Client: A lone cysteine sits among the strand residues of this site on holo-[acyl-carrier-protein] synthase from Pseudomonadota. The target sequence is: MIDDILGLGCDILEVDRLEGLLRKGRDVFIKRVLTTAEIDEYERRSDKSAIRGTLFVATRYCAKEAFSKAMGTGVGAHFSFQDLSVLNSDSGAPVLVYSERLENWLQSRRAQAKISISDEQNYVIATVILYSKQ

The starting minibinder, with two helices joined by a loop, is: SEEEEEELEEKMEKIMDKLMKKLDKALKDVFKKGRKHAKKGGGKRMSEKEVEAIYMKKVKKLLKIFKEENEEELKN

Backbone model:
């Protein structure tokens, strides 16, 4: 059960560095990183404040990088930013929603994912563990 | 049975949630130590790579401990 850890990925990002990336092409970056479902939530948070919108993008970018590392593939031919939506339940806990191809990839390995997302001072940190439900 | 499978899945979910909470605490400890070091030496804030290296070492250690502890529990 737990000894079937399939992968572990972590990504850490300084928020100031992300802000610099966004200044170079905010709309292009948002459309590349966020899915349609995530864009709706991004817009709601941005309407409340610019920093909330920026943190939403930062956490999702970081989460998806961590997920790709846990898969062992990185972002590329097997995983794109559009394959994963990181949403929130009513309680605020992260909820992962997968594209068909990522769902198939996970199912072929009987894999499940757990994710932790945190913002600490000027950092966003995401940790993803893939494990087998055997 | 379906009830036994559902019970095991709930147990596994709780175990993984506990692990994730311990990972969050490990991260806060890394940042707490970094703040203490910076204040004493007037040093720079740790880089992303420095934080990642320290955190991942702690994560791997926690995973090993959790694996050992939960293998015993799940055998029952």
């Amino acid at each position: 059960m737990i000894d079937d850890i399939l992968g572990l990925g972590c990504d850490i990002l300084e928020v100031d560095r992300l802000e610099g990336l966004l200044r170079k092409g905010r709309d292009v970056f948002i459309k590349r990183v966020l899915t349609t479902a995530e864009i709706d939530e991004y817009e709601r948070r941005s309407d409340k404040s610019a920093i909330r919108g920026t943190l939403f993008v930062a956490t999702r970018y970081c989460a998806k990088e961590a997920f790709s590392k846990a898969m062992g593939t990185g972002v590329g031919a097997h995983f794109s930013f559009q394959d994963l939506s990181v949403l929130n339940s009513d309680s605020g806990a992260p909820v992962l929603v997968y594209s068909e191809r990522l769902e198939n990839w996970l199912q072929s390995r009987r894999a499940q994912a757990k994710i932790s997302i945190s913002d600490e001072q000027n950092y966003v940190i995401a940790t993803v563990i893939l494990y087998s439900k055997q | 049975s379906e009830e036994e499978e559902e019970e095991l899945e709930e147990k596994m979910e709780k175990i993984m949630d506990k692990l994730m909470k311990k990972l969050d605490k490990a991260l806060k400890d890394v940042f707490k130590k970094g703040r203490k070091h910076a204040k004493k030496g007037g040093g720079k804030r740790m880089s992303e790579k420095e934080v990642e290296a320290i955190y991942m070492k702690k994560v791997k250690k926690l995973l090993k401990i959790f694996k050992e502890e939960n293998e015993e529990e799940l055998k029952n």

Consultant: None of these binders has been made or assayed, so every structure and outcome is computed. Each step mutates the reference, the best design so far. Mutated residues are the binder's, and their contact partners are the target's.

Client: Leu19 in helix 1 rests on target Ile129. Tyr55 in helix 2 covers Cys10 and Ile125 and hydrogen-bonds to Thr127. Briefly: p.Leu19Met/p.Tyr55His and binding?

Consultant: The pair is predicted to impair it. His55 keeps those partners, while Met19 only grazes Ile129. A looser hydrophobic fit may be responsible.

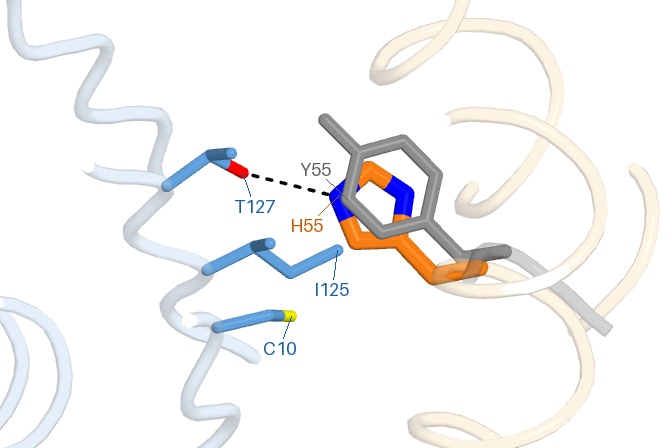
Binder p.Tyr55His beside Cys10, Ile125 and Thr127, with the old side chain gray, the new one orange and target residues blue. Each close-up shows one of several predicted models, with close polar atoms joined by dashes; a bond that most other predictions lack is treated as absent in the text.

Client: Loop residue Arg45 leans on target Asn122 and Tyr123, and Tyr55 bonds to Thr127. How does p.Arg45Gly/p.Tyr55Leu affect the favourability of binding?

Consultant: It goes down in the prediction, with no reliable placement of the binder. Glycine may loosen the loop, and leucine cannot supply tyrosine's hydrogen bond.

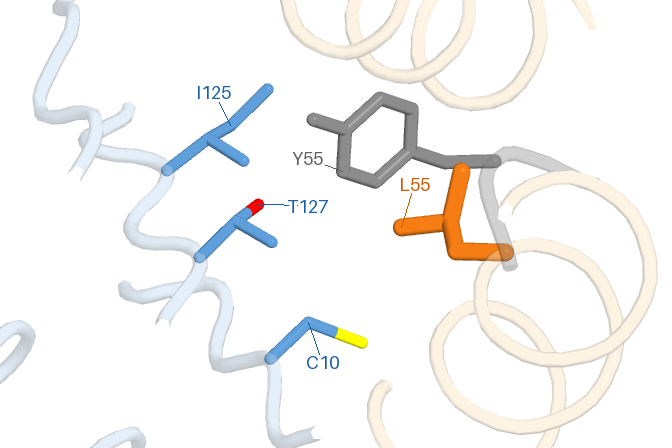
Binder p.Tyr55Leu near target Cys10, Ile125 and Thr127.

Client: In helix 2, Glu48 contacts target Leu13, bonds to Glu14's backbone and pairs with Arg17, while Glu52 touches Ile12. With p.Glu48Asp/p.Glu52Asp, would binding suffer?

Consultant: Yes, it is expected to. Asp48 retains only the Arg17 salt bridge, and Asp52 trades Ile12 for Lys69. The charges survive, so lost reach is a plausible cause.

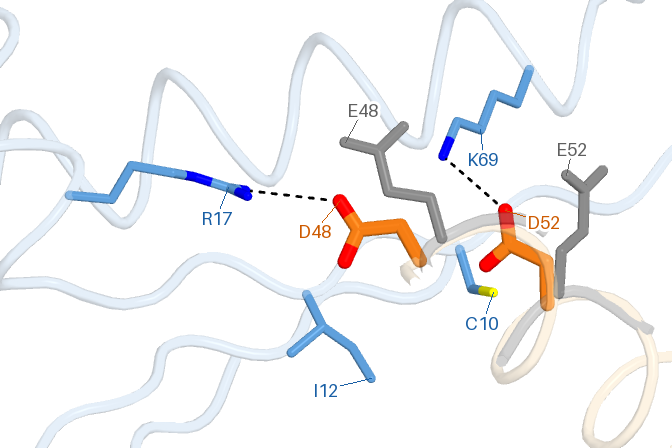
Binder p.Glu48Asp/p.Glu52Asp near target Cys10, Ile12, Arg17 and Lys69, with the old binder laid onto the new pose.

Client: In helix 1, Met16 lies against target Lys114, Ile129 and Tyr131, Leu27 meets Ser118 and Ile125, and Arg35 brushes Gln121. How does p.Met16Phe/p.Leu27Arg/p.Arg35His look?

Consultant: Poor: modelled binding deteriorates. Arg27 adds bonds to Ser118 and Glu120, but His35 finds no lasting partner and Phe16 keeps only Lys114. A rigid ring may fit badly there.

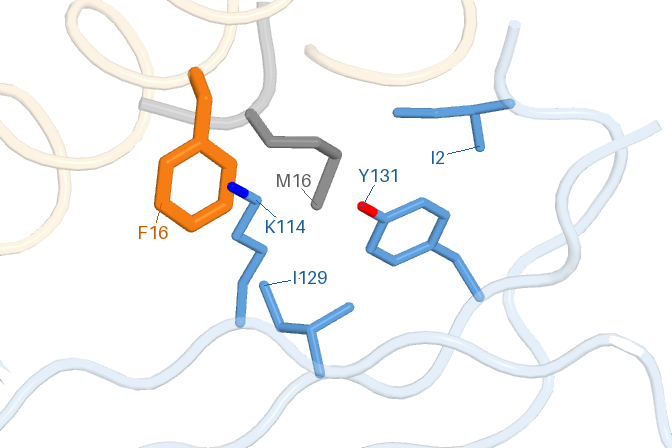
Binder p.Met16Phe among target Ile2, Lys114, Ile129 and Tyr131.

Client: Met20 in helix 1 spans target Lys114, Ile115 and Ser116, and Glu48 holds Glu14 and Arg17. Should we expect improvement from p.Met20Glu/p.Glu48Asp?

Consultant: No, expect a steep decline, and the pose becomes uncertain. Pressing a carboxylate against the strand at position 20 probably carries a cost for shedding water.

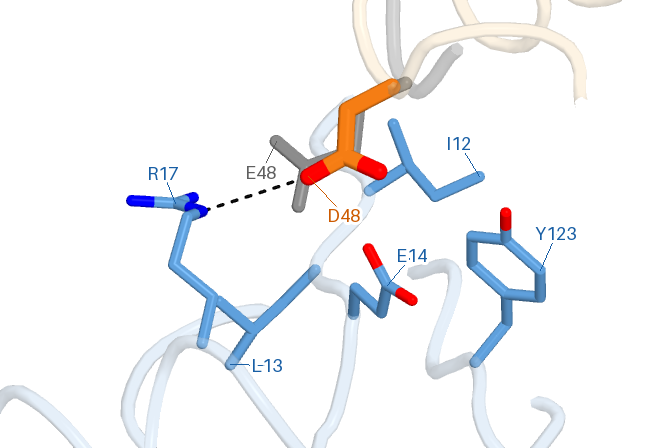
Binder p.Glu48Asp beside target Leu13, Glu14 and Arg17.

Client: Loop residue Met46 makes a backbone hydrogen bond with target Tyr123, and Leu63 in helix 2 skims Leu8 and Ile129. Is p.Met46Phe/p.Leu63Trp a gain-of-binding variant?

Consultant: No, it loses predicted binding. There is no trustworthy pose to explain why, though tryptophan may be too bulky.

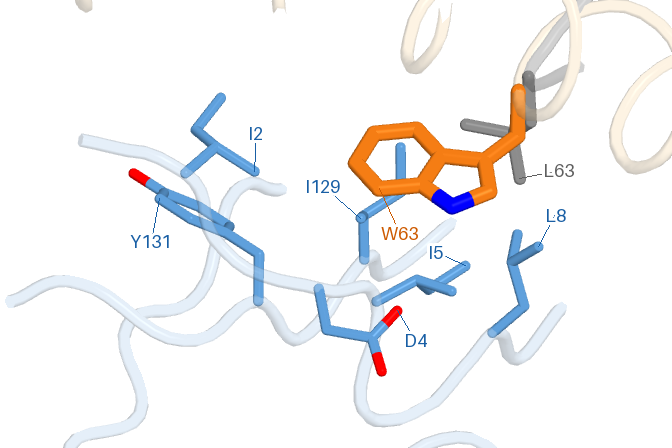
Binder p.Leu63Trp near target Ile5, Leu8 and Ile129.

Client: Met12 in helix 1 touches target Met1 and Tyr131, and Leu74, late in helix 2, also touches Met1. What does p.Met12Gln/p.Leu74Arg do to binding?

Consultant: It improves it greatly in the prediction, and this becomes the reference. Gln12 hydrogen-bonds to Met1's backbone and contacts Ile2 and Lys133, while Arg74 forms a salt bridge with Asp3. Binder Phe66 and Asn70 also engage Ile5 and Ile2, respectively. Polar partners probably help secure the target's N-terminus, though the mutations share the credit.

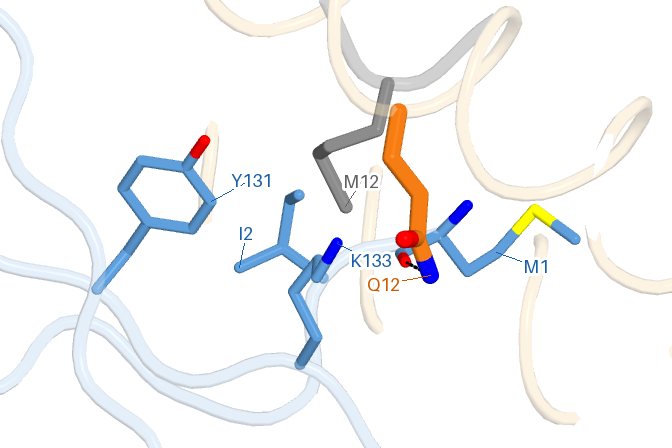
Binder p.Met12Gln among target Met1, Ile2, Tyr131 and Lys133.

Client: Met16 now meets target Ile2, Lys114 and Tyr131, and Tyr55 still meets Cys10, Ile125 and Thr127. How does binding respond to p.Met16Ile/p.Tyr55His?

Consultant: Its computed favourability drops sharply. Ile16 swaps Ile2 for Ile129, and His55 keeps only Cys10. Histidine may be too small to span that surface dependably, and isoleucine's early branching suits helices less well.

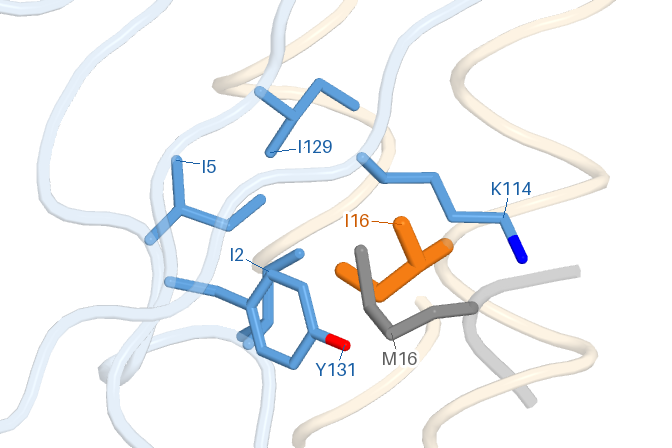
Binder p.Met16Ile near target Ile2, Lys114, Ile129 and Tyr131.

Client: Met20 covers target Lys114 through Ser116 plus Ile129, Glu52 touches Ile12, and Phe66 sits on Ile5. Would binding suffer under p.Met20Asn/p.Glu52Ile/p.Phe66Met?

Consultant: Yes, severely, by prediction, and no dependable pose emerges. Asparagine is uncharged, so position 20 may need nonpolar length, although the other mutations could contribute.

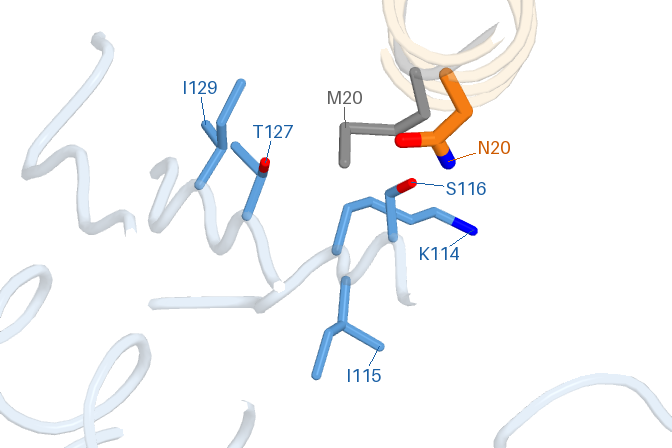
Binder p.Met20Asn near target Lys114, Ser116 and Ile129, with the variant laid onto the earlier design's pose.

Client: Lys11 in helix 1 hardly reaches target Met1, Leu27 touches Ile125, and Val51 in helix 2 touches Ile12. How does p.Lys11Arg/p.Leu27Phe/p.Val51Glu look?

Consultant: Unfavourable, with weaker predicted binding. Arg11 has no stable partner. Phe27 spreads onto Ser118, Asp119 and Glu120, but Glu51 almost lets go of Ile12. Putting charge at that hydrophobic contact may outweigh the added packing.

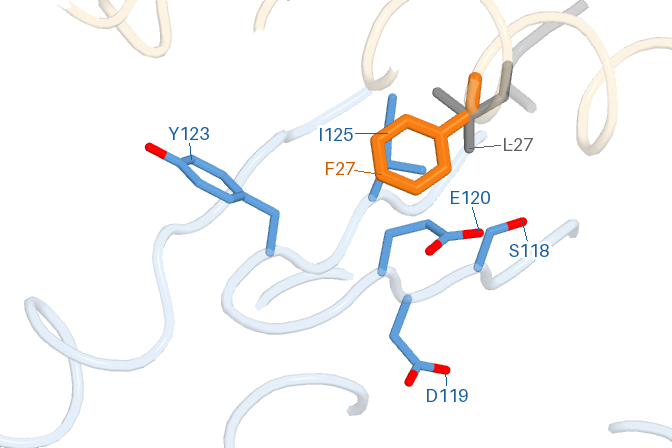
Binder p.Leu27Phe beside target Ser118, Asp119, Glu120 and Ile125.

Client: Met20 lies along target Lys114 to Ser116, and Tyr55 over Cys10 and Ile125. Should p.Met20Glu/p.Tyr55Leu improve the binder?

Consultant: No, expect a large decline, with the binder's position unresolved. Both broad strand contacts are probably disrupted at once.

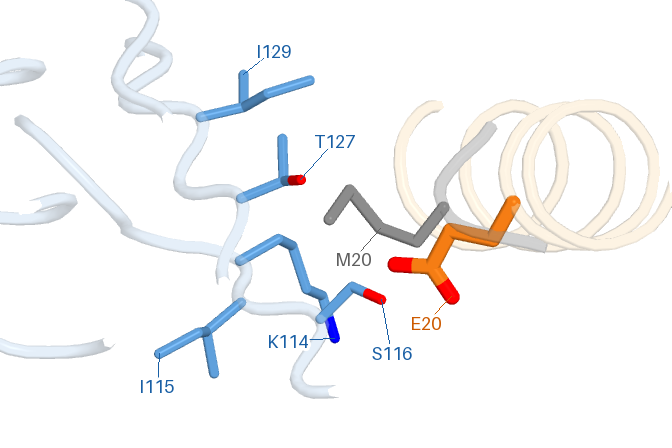
Binder p.Met20Glu near target Lys114, Ser116 and Ile129, with the variant laid onto the earlier design's pose.

Client: Glu4 in helix 1 has no regular partner, Gln12 bonds to target Met1's backbone, and Arg45 touches Asn122. Does p.Glu4Ala/p.Gln12Met/p.Arg45Lys gain binding?

Consultant: No, the prediction is a loss. Ala4 stays unengaged and Lys45 pairs with Glu14. Met12 preserves the packing but loses the hydrogen bond, which suggests glutamine's amide matters.

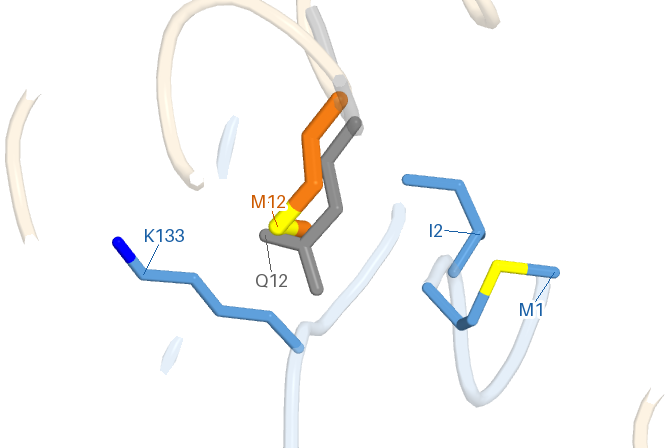
Binder p.Gln12Met beside target Met1, Ile2 and Lys133.

Client: Gln12 holds target Met1, Ile2 and Lys133, Met16 contacts Ile2, Lys114 and Tyr131, and Glu52 meets Ile12. Briefly: p.Gln12Ile/p.Met16Phe/p.Glu52Leu and binding?

Consultant: They impair it badly in the model. Leu52 adds Cys10, but Ile12 on the binder loses the hydrogen bond and Phe16 loses Tyr131. Binder Asp17 also parts from Lys114, so helix 1 may be poorly seated.

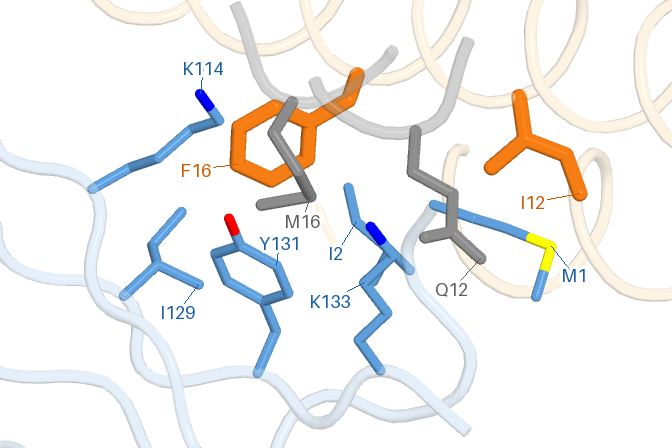
Binder p.Gln12Ile/p.Met16Phe near target Met1, Ile2, Lys114 and Tyr131.

Client: In helix 2, Lys60 has no consistent contact and Leu63 rests on target Leu8. How is binding affected by p.Lys60Tyr/p.Leu63Tyr?

Consultant: Predicted favourability falls a long way. Tyr60 takes over Leu8 and Tyr63 reaches Ile5, while binder Met20 loses Ile129 and Glu9 loses Lys133. The rings may disturb the fit elsewhere.

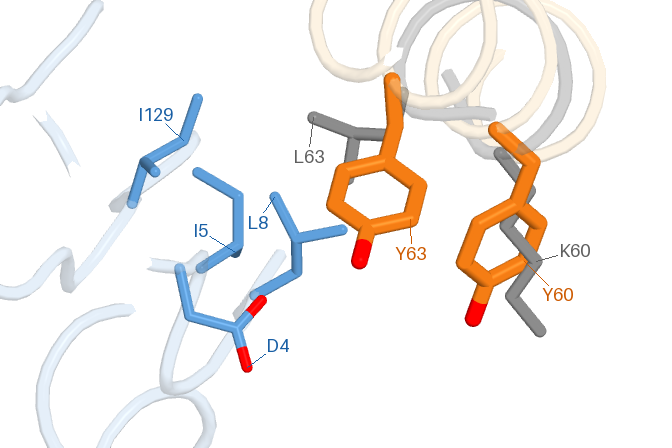
Binder p.Lys60Tyr/p.Leu63Tyr near target Ile5, Leu8 and Ile129.

Client: Met46 bonds through its backbone to target Tyr123, and Asn70 in helix 2 bonds to Ile2's backbone. Would binding suffer with p.Met46Trp/p.Asn70Leu?

Consultant: No, it is expected to hold steady, and the reference stays. Trp46 keeps its bond, which needs no particular side chain. Leu70 only nestles against Ile2, but binder Gln12 now bonds to that backbone, perhaps compensating.

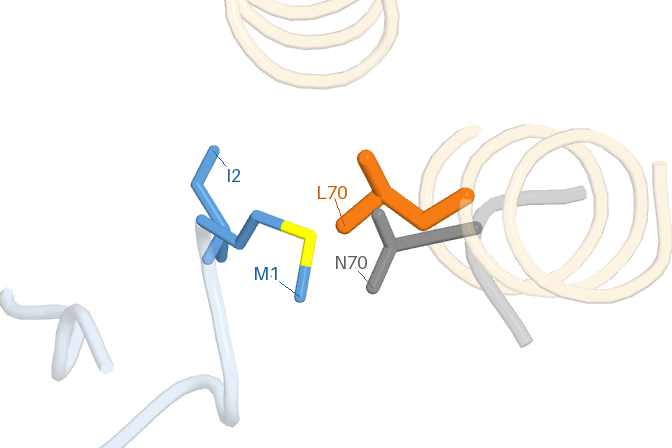
Binder p.Asn70Leu beside target Met1 and Ile2.

Client: Met16 touches target Ile2, Lys114 and Tyr131, Leu27 touches Ile125, and Arg45 touches Asn122. How does p.Met16Leu/p.Leu27Ala/p.Arg45Lys look?

Consultant: Promising: predicted binding improves, making this the reference. Leu16 and Ala27 keep those partners, and Lys45 adds salt bridges to Glu14 and Asp16. Leucine may offer a snug, helix-friendly fit. Lys45 also appears in an earlier losing combination, so it cannot take sole credit.

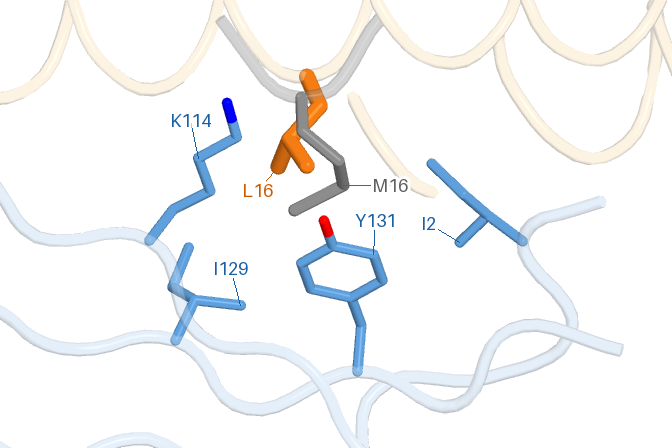
Binder p.Met16Leu among target Ile2, Lys114, Ile129 and Tyr131.

Client: Glu13 in helix 1 pairs with target Lys114 and Lys133, Leu19 covers Ile129, and Glu48 grips Ile12 through Glu14 plus Arg17. Should we expect improvement from p.Glu13Ser/p.Leu19Lys/p.Glu48Asn?

Consultant: No, expect a major decline. Ser13 manages only a hydrogen bond to Lys114, Lys19 leaves Ile129, and Asn48 loses Arg17 and makes only faint contact. Losing charge pairing and hydrophobic cover together probably explains it.

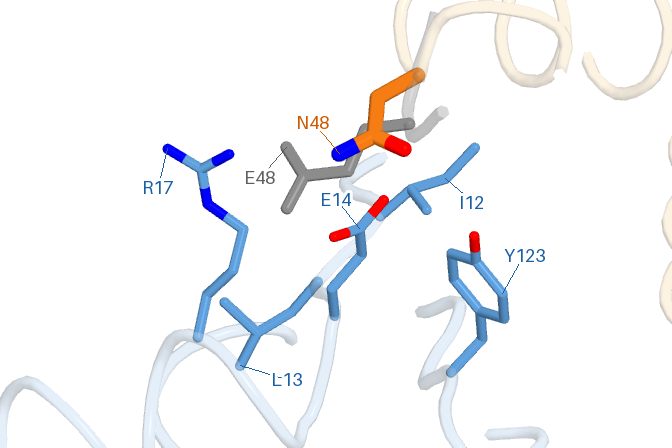
Binder p.Glu48Asn near target Ile12, Glu14, Arg17 and Tyr123.

Client: Glu9 in helix 1 pairs with target Lys133, loop residue Ser47 brushes Glu14, and Glu52 touches Ile12. Is p.Glu9Ala/p.Ser47Thr/p.Glu52His a gain-of-binding variant?

Consultant: No, it is computed to be neutral and is not kept. Ala9 just grazes Met1, Thr47 has no firm contact, and His52 retains Ile12. Glu9's salt bridge seems dispensable, perhaps because binder Glu13 also serves Lys133.

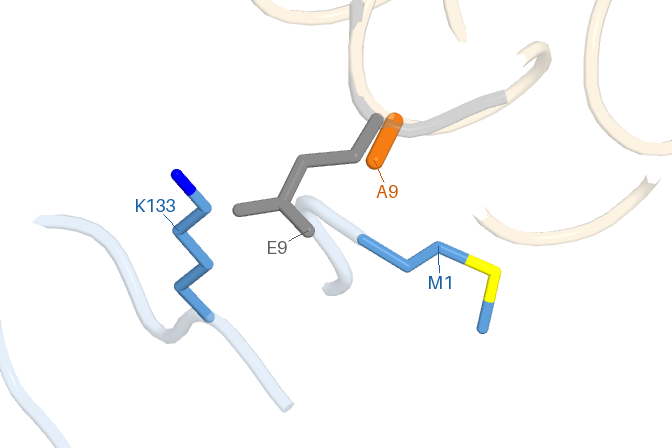
Binder p.Glu9Ala near target Met1 and Lys133.

Client: Glu9 pairs with target Lys133, and Ala27 sits on Ile125. What does p.Glu9Ser/p.Ala27Gln do to binding?

Consultant: It has no clear predicted effect, so the reference stands. Ser9 bonds to Met1's backbone, and Gln27 bonds to Ser116, Ser118 and Thr127. These bonds may merely replace ones to water, and binder Glu13 loses Lys114.

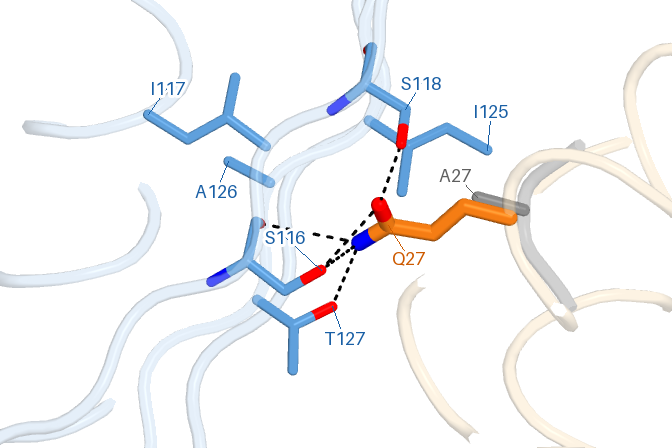
Binder p.Ala27Gln beside target Ser116, Ser118, Ile125 and Thr127.

Client: Which design comes out best overall?

Consultant: The one carrying p.Met12Gln/p.Met16Leu/p.Leu27Ala/p.Arg45Lys/p.Leu74Arg, with a confidently modelled interface and far better predicted binding than the start: SEEEEEELEEKQEKILDKLMKKLDKAAKDVFKKGRKHAKKGGGKKMSEKEVEAIYMKKVKKLLKIFKEENEEERKN

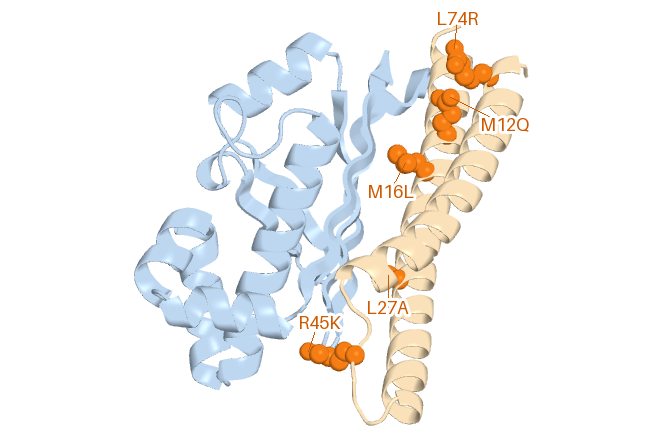
The whole final complex, with the target pale blue, the binder pale orange and side chains that differ from the start as orange spheres.

Client: So what does this target want from a binder?

Consultant: The mutations all come in groups, so individual preferences are inferences. The predictions favor nonpolar cover on the target's strands: binder Leu16 against Tyr131, Leu19 on Ile129, Met20 along Lys114 to Ser116, and Val51 on Ile12. Tyr55 offers both a ring over Cys10 and Ile125 and a hydrogen bond to Thr127. Binder Phe31 covers Tyr123 and Ile125 in the final model, but is never varied.

Around that core, they favor polar side chains with enough reach: binder Gln12 to the target's N-terminal backbone, Arg74 to Asp3, Glu13 to Lys114 and Lys133, Lys45 to Glu14 and Asp16, and Glu48 to Arg17. Alanine suffices at binder position 27, and positions 9, 47 and 70 appear tolerant.

They argue against polar replacements at binder position 20, charge at 19 or 51, shorter side chains at 48, replacing Tyr55 with histidine or leucine, and aromatic rings at 16 or 63. Extra contacts alone do not ensure better predicted binding.